The binder covered a patch of short strands and loops near the N-terminus of Epiphycan-like isoform X1, from Clupeocephala. This surface mixed exposed hydrophobic side chains with histidines and an acidic loop.

Target sequence: MPSCLLCVCISGSVHCDDSDLTQIPPLPKETKHFYARFNKITEVRATDFININLLKQIDLSGNQTGKVNEDAFRSLLQLQDLMLADNNIYALPELPATLKHIDVGNNQLRSSGMHAEAFKNNNIQSMSQDTICNTQDKNKLPYFPQIVCICSHCQ

Starting minibinder: MSIKEEIEKIKEEIKPLKKEQRDKVLKLLSQIDENGNLKRKGITKRKLKSIIDIEEDLFDSDDDSEILKEAFKKLKSLQ

A model of the two together, with the target as the first chain:
């Protein structure tokens, strides 16, 4: 149970914000919400969330993450919120169909990193303003009936 | 009322909550000693306040919402 030694664990939530982490620690199997903002995590590995099948929310905002393994989120069939803002991410892996909200603002994403394959079979309801406006080919992004952005004035 | 007395009062007031929500409040209370100091090294008052705010935002309005809202209000005041 290494994450609960490094972080504050509360009933399915693991709070690791500001903990000087360089990698995602092993999580309890019952983890539903994982918060690790403002750390030094450099990658999301294929094994980081293996068997953590109840995850609903992941927040890795404000890290140094560049590489996100293509299988990192594939098995997370309850994942609804994925916050990856303020990192060095250059490409997104395939996102789970359950994902509703994603924030990848202030990263290194370009149109080549925002392939339609990453959003295949998704029902995403919102994206961060920076995510929408930083892609050169908006036709490759999923439709957001609740949010229509003009790149210079997204709210 | 002392910090110790406030903690015990919160523990009594949350007894009607569903087990999941009661356990959440108890775990948050366990981060604070009877003098109002943080038990865990490496956690600041600001960080604990952030954790409390996040956990408060995770609950949904239902039958427990008034008891839970009051418990979080008192948790914040212990800081």
């Amino acid at each position: 149970m290494p994450s609960c030694l490094l972080c504050v664990c509360i009933s399915g939530s693991v709070h690791c914000d500001d903990s000087d982490l360089t990698q995602i620690p092993p999580l309890p199997k019952e983890t539903k919400h994982f918060y690790a903002r403002f750390n030094k995590i450099t990658e999301v590995r294929a094994t980081d969330f293996i068997n953590i099948n109840l995850l609903k929310q992941i927040d890795l905002s404000g890290n140094q993450t560049g590489k996100v393994n293509e299988d990192a989120f594939r098995s997370l069939l309850q994942l609804q919120d994925l916050m990856l803002a303020d990192n060095n991410i250059y490409a997104l892996p395939e996102l789970p169909a359950t994902l509703k909200h994603i924030d990848v603002g202030n990263n290194q994403l370009r149109s080549s990193g925002m392939h339609a394959e990453a959003f295949k079979n998704n029902n995403i309801q919102s994206m961060s303003q920076d995510t929408i406006c930083n892609t050169q080919d908006k036709n490759k992004l999923p439709y957001f009936p609740q949010i229509v952005c003009i790149c210079s004035h997204c709210q | 009322m002392s910090i110790k007395e406030e903690i015990e009062k919160i523990k009594e007031e949350i007894k009607p909550l569903k087990k999941e929500q009661r356990d959440k409040v108890l775990k948050l209370l366990s981060q604070i000693d009877e003098n109002g100091n943080l038990k865990r090294k490496g956690i600041t008052k600001r960080k604990l306040k952030s954790i409390i705010d996040i956990e408060e935002d995770l609950f949904d309005s239902d039958d427990d919402s008034e008891i839970l809202k009051e418990a979080f209000k008192k948790l914040k005041s212990l800081q």

The binder's second helix lay against target Ile10, the following loop reached target Val8, and the third helix ran across target His15, His33 and Tyr35. Each mutant was built on, and compared with, the best design so far, called the template. All structures and binding effects here came from computation, not experiment.

## Position 24

Lys24→Arg changed a second-helix residue that rested on target Ile10. The edit was predicted to be helpful and was kept. Arginine only grazed target Ile10 and Ser11 in this model, so the contacts did not explain the gain.

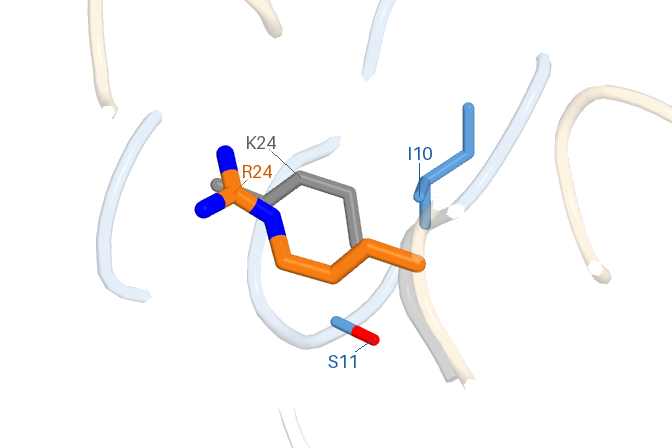
Lys24→Arg beside target Ile10 and Ser11, with the old side chain gray, the new one orange and target residues blue. The close-ups each come from a single predicted structure, whose polar contacts are dashed; the discussion ignores those that don't recur across predictions.

## Positions 31 and 58

Gln31→Leu/Leu58→Tyr replaced a second-helix glutamine that brushed target Val8 and a third-helix leucine lying against target His33. The mutant scored above the template and replaced it. Leu31 packed against Val8 and Tyr58 stayed on His33, although binder Glu55 lost a hydrogen bond to target Ser13. Better hydrophobic cover of Val8 or aromatic contact with His33 could have been responsible.

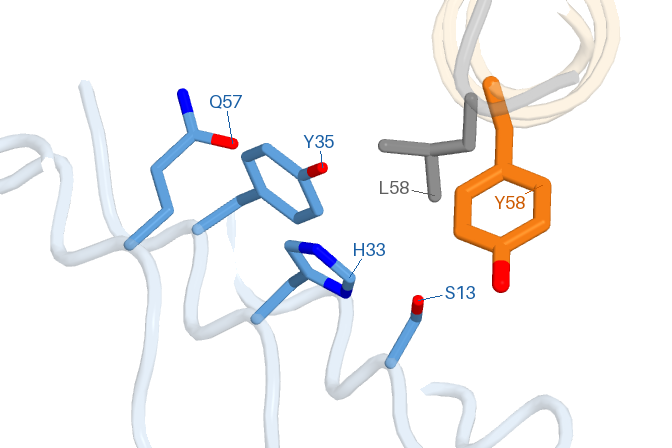
Leu58→Tyr near target Ser13, His33 and Tyr35.

## Positions 40 and 58

Before Arg40→Gln/Tyr58→Ser, the loop arginine hydrogen-bonded to the backbone of target Leu5 and Cys7, while the tyrosine touched target His33. This pair was predicted to bind worse and was dropped. Neither replacement held a steady contact, perhaps because both were too short.

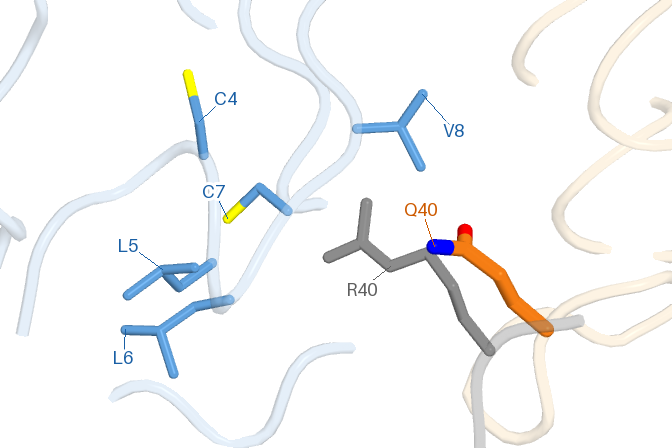
Arg40→Gln beside target residues Cys4 through Val8.

## Positions 38 and 50

Leu38→Pro/Ser50→Leu altered a loop residue with no lasting target contact and a third-helix serine at the fringe of target Asp17 and Arg37. Predicted to be beneficial, both edits entered the template. The contacts hardly changed and offered no explanation, though leucine generally suits a helix better than serine, and proline can stiffen a loop.

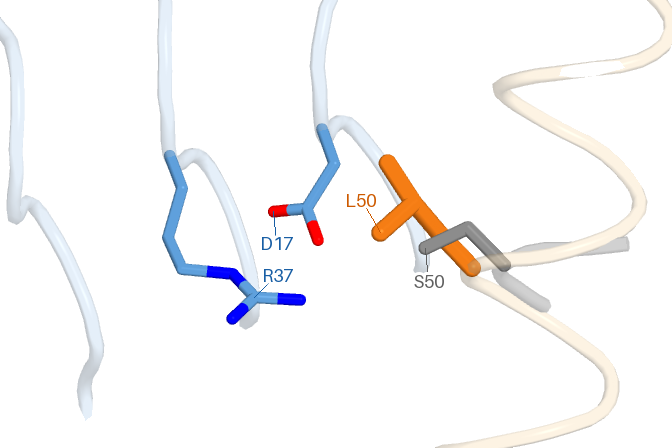
Ser50→Leu near target Asp17 and Arg37.

## Positions 46 and 47

In the third helix, Arg46→Glu/Lys47→Arg involved a salt bridge to target Asp18 and a hydrogen bond to target Ser19, respectively. The mutant scored far below the template. Arg47 kept the Ser19 bond and added one to the target's His15 backbone, but Glu46 lost steady contact, and target Ser13 switched its hydrogen bond from binder Arg24 to Glu55. Placing a negative charge near Asp18 was a likely cost.

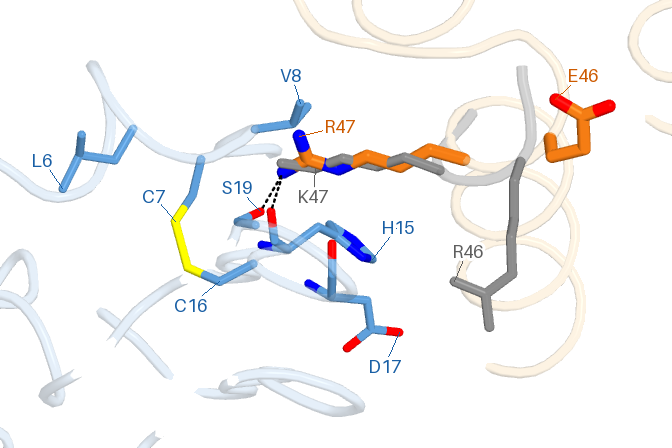
Arg46→Glu/Lys47→Arg with target His15, Asp17 and Ser19.

## Positions 46 and 51

Arg46→Gln/Ile51→Val neutralized the partner of target Asp18 and trimmed a third-helix residue lying on target Val8 and His15. The combination was predicted to be very harmful. Val51 retained both contacts, while Gln46 made no steady ones. Binder Lys47 gained a bond to the target's Asp17 backbone, and target Ser13 again traded Arg24 for Glu55. The missing salt bridge was the main suspect.

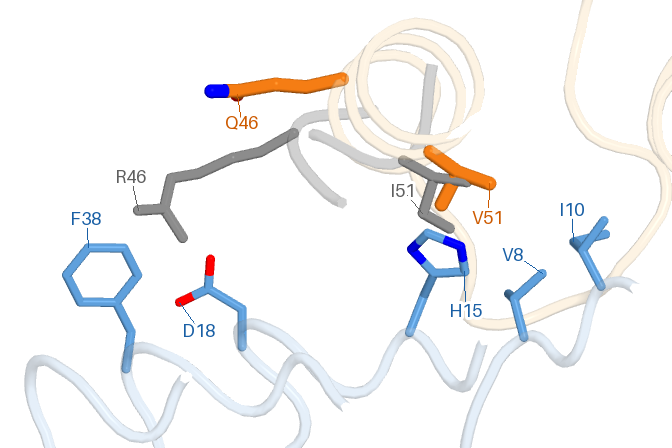
Arg46→Gln/Ile51→Val with target Val8, His15 and Asp18.

## Positions 54 and 55

Ile54→Phe/Glu55→Asp changed two third-helix neighbors: the isoleucine touched target His15 and Tyr35, and the glutamate lay against target Ile10 and His15, hydrogen-bonding to the latter. Predicted binding was much worse, and the complex could not be modelled reliably. The ring may have crowded the surface, or the shorter acid may have fallen short of His15.

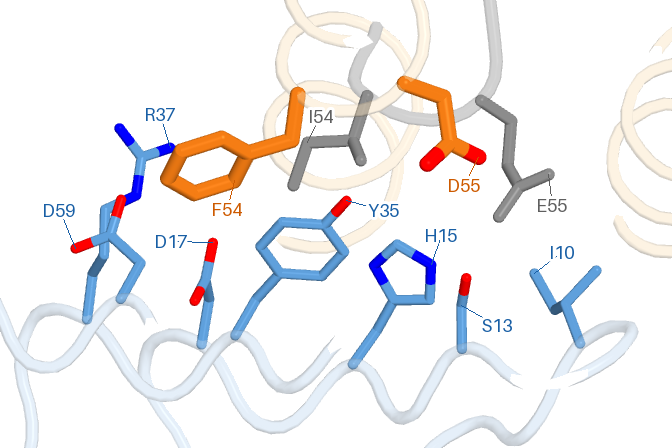
Ile54→Phe/Glu55→Asp near target Ile10, His15 and Tyr35.

## Position 51

Ile51→Val alone removed one carbon from the side chain touching target Val8 and His15. It was predicted to be neutral, and the template kept isoleucine. Valine held His15 but let go of Val8. This tolerance pointed to the loss of Arg46 as the trouble in Arg46→Gln/Ile51→Val.

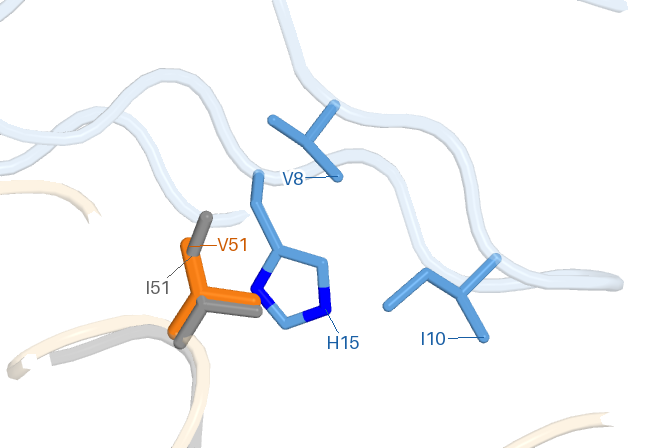
Ile51→Val with target Val8, Ile10 and His15.

## Positions 46 and 47 again

Arg46→Tyr/Lys47→Glu replaced the basic residues engaging target Asp18 and Ser19. The pair was predicted to be strongly deleterious, leaving the binder's placement uncertain. Exchanging two positive charges for one negative charge probably suited this acidic loop poorly.

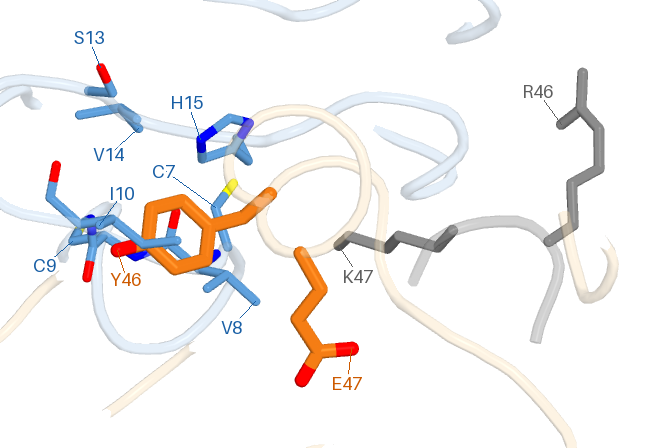
Arg46→Tyr/Lys47→Glu laid onto the earlier design's pose, with target Cys7 through Ile10 and Ser13 through His15.

## Positions 3 and 54

Ile3→Thr/Ile54→Ala paired a first-helix residue lacking steady target contact with the one resting on target His15 and Tyr35. This mutant was predicted to bind better and became the template. Thr3 remained out of contact, and Ala54 touched only Tyr35. A small, helix-favoring residue may have let the helix settle more comfortably, but neither edit was tested alone.

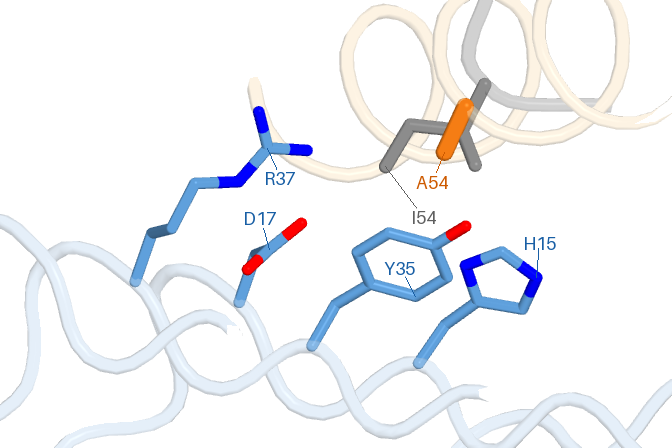
Ile54→Ala near target His15 and Tyr35.

## Positions 51 and 55

Ile51→Val/Glu55→Leu changed two residues flanking target His15, the first also touching target Val8 and the second target Ile10. The mutant scored far below the template and yielded no dependable pose. Since Val51 had been tolerated earlier, the likelier cause was Leu55, which could offer His15 neither charge nor a hydrogen bond.

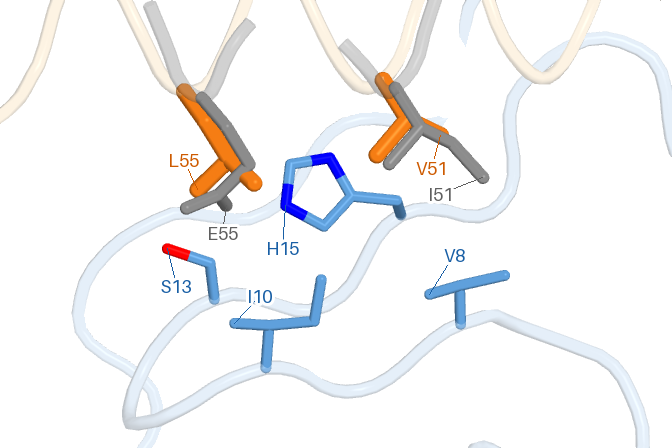
Ile51→Val/Glu55→Leu with target Val8, Ile10 and His15.

## Positions 54 and 55 again

Ala54→Gly/Glu55→Asp shortened the residue on target Tyr35 and the one spanning target Ile10 and His15. The edits were predicted to be severely harmful, with no trustworthy binding arrangement. Glycine and aspartate both tend to weaken helices, and aspartate again offered less reach.

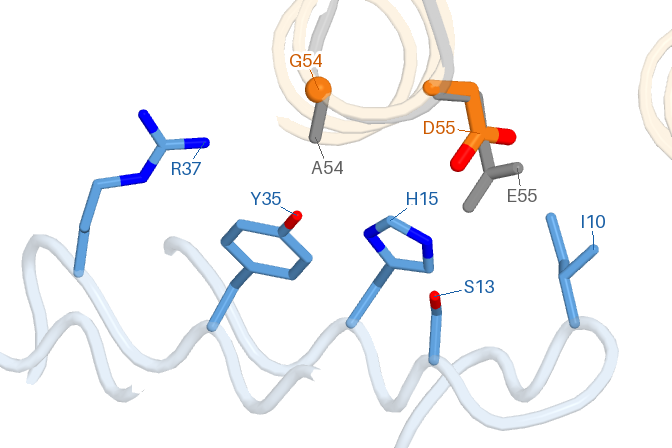
Ala54→Gly/Glu55→Asp laid onto the earlier design's pose, with target Ile10, His15 and Tyr35.

## Positions 50 and 54

Leu50→Phe/Ala54→Val enlarged the leucine, by now packed against target Asp17 and Phe38, and the alanine on target Tyr35. The result scored below the template. Phe50 additionally reached target Asp18, and Val54 reached target His15. The extra bulk may have fitted awkwardly despite making more contact.

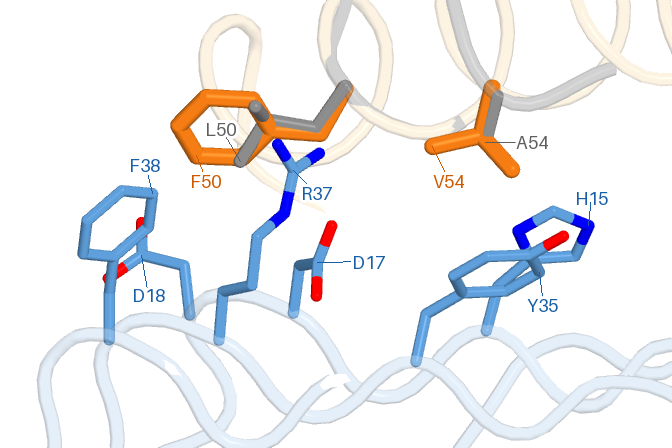
Leu50→Phe/Ala54→Val among target His15, Asp17, Asp18, Tyr35 and Phe38.

## Position 27

Lys27→Met swapped a second-helix side chain lying on target Ile10. The edit was predicted to be harmless but brought no gain, so lysine stayed. Methionine kept the contact, while binder Leu28 lost its own with Ile10. The long carbon chain apparently mattered more here than the charge.

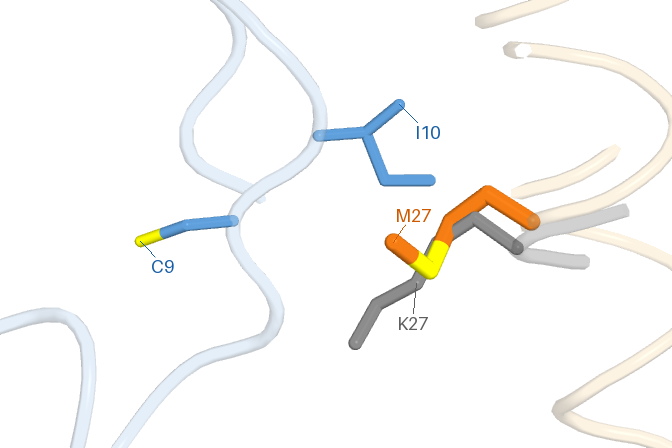
Lys27→Met beside target Cys9 and Ile10.

## Position 55

Glu55→Gln removed the charge, but kept the length, of the residue touching target Ile10 and hydrogen-bonding to target His15. The mutant was predicted to bind far worse. Glutamine still touched Ile10 and bonded to both His15 and target Ser13, but no longer packed against His15. Binder Arg24 lost its Ser13 bond, and both it and Leu28 lost their packing on Ile10. The negative charge may have helped organize this cluster.

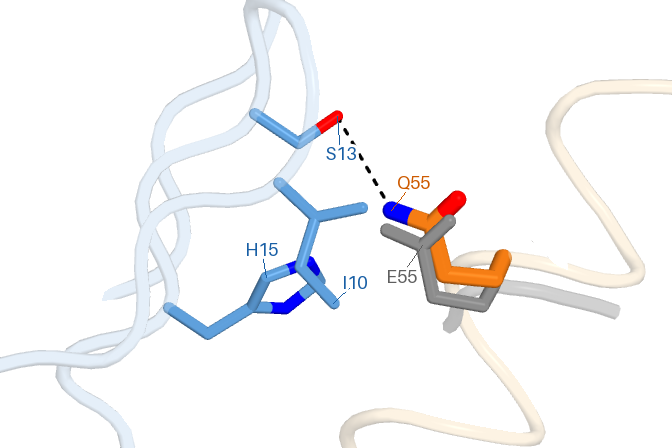
Glu55→Gln with target Ile10, Ser13 and His15.

## Positions 24 and 50

Arg24→Lys/Leu50→Ser restored two starting residues. In the template, Arg24 lay on target Ile10 and hydrogen-bonded to Ser13 and the Ile10 and Ser11 backbone, while Leu50 covered target Asp17 and Phe38. The reversal was predicted to be highly deleterious. Lys24 merely skimmed Ile10, Ser50 only brushed Asp17 and Arg37, and binder Glu55 took over the Ser13 bond. Losing arginine's multiple hydrogen bonds and leucine's packing plausibly both contributed.

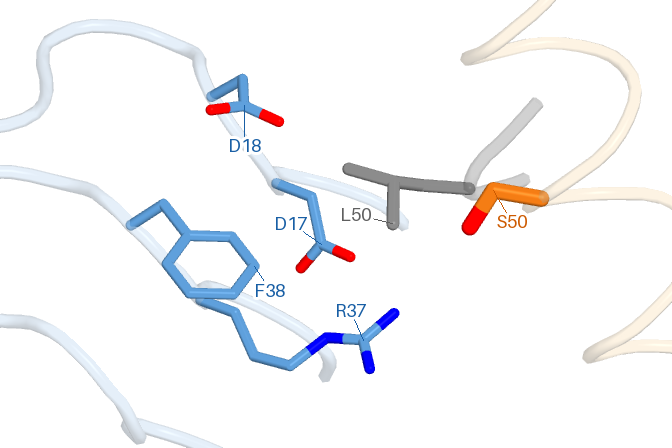
Leu50→Ser near target Asp17, Arg37 and Phe38.

## What the target favors

The best design carried Ile3→Thr/Lys24→Arg/Gln31→Leu/Leu38→Pro/Ser50→Leu/Ile54→Ala/Leu58→Tyr. It scored far above the starting binder, with a confidently modelled interface.

Final sequence: MSTKEEIEKIKEEIKPLKKEQRDRVLKLLSLIDENGNPKRKGITKRKLKLIIDAEEDYFDSDDDSEILKEAFKKLKSLQ

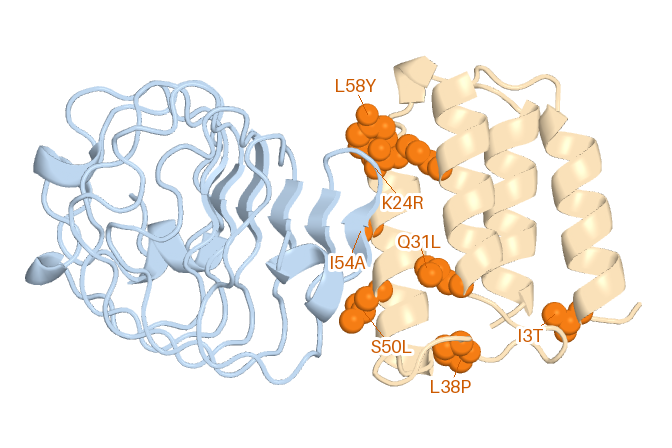
The final complex, with the target pale blue, the binder pale orange and side chains that differ from the start as orange spheres.

The predictions favored three charged binder residues: Arg24 bonding around target Ile10, Ser11 and Ser13, Arg46 pairing with target Asp18, and Glu55 meeting target His15. Single edits supported Arg24 and Glu55, whereas the case for Arg46 came from double mutants. Binder Lys47 added a hydrogen bond to target Ser19.

Around these, the favored design covered target Val8 with Leu31, Ile43 and Ile51, and target Ile10 with Lys27 and Leu28. Valine at binder position 51 and methionine at 27 were tolerated. Binder Leu50 lay on target Asp17 and Phe38, a small Ala54 on Tyr35, and an aromatic Tyr58 on His33, although those choices came from paired edits.

The predictions argued against shortening or neutralizing binder Glu55, removing positive charge opposite the target's acidic loop, enlarging binder positions 50 and 54 together, or shortening 40 and 58 together.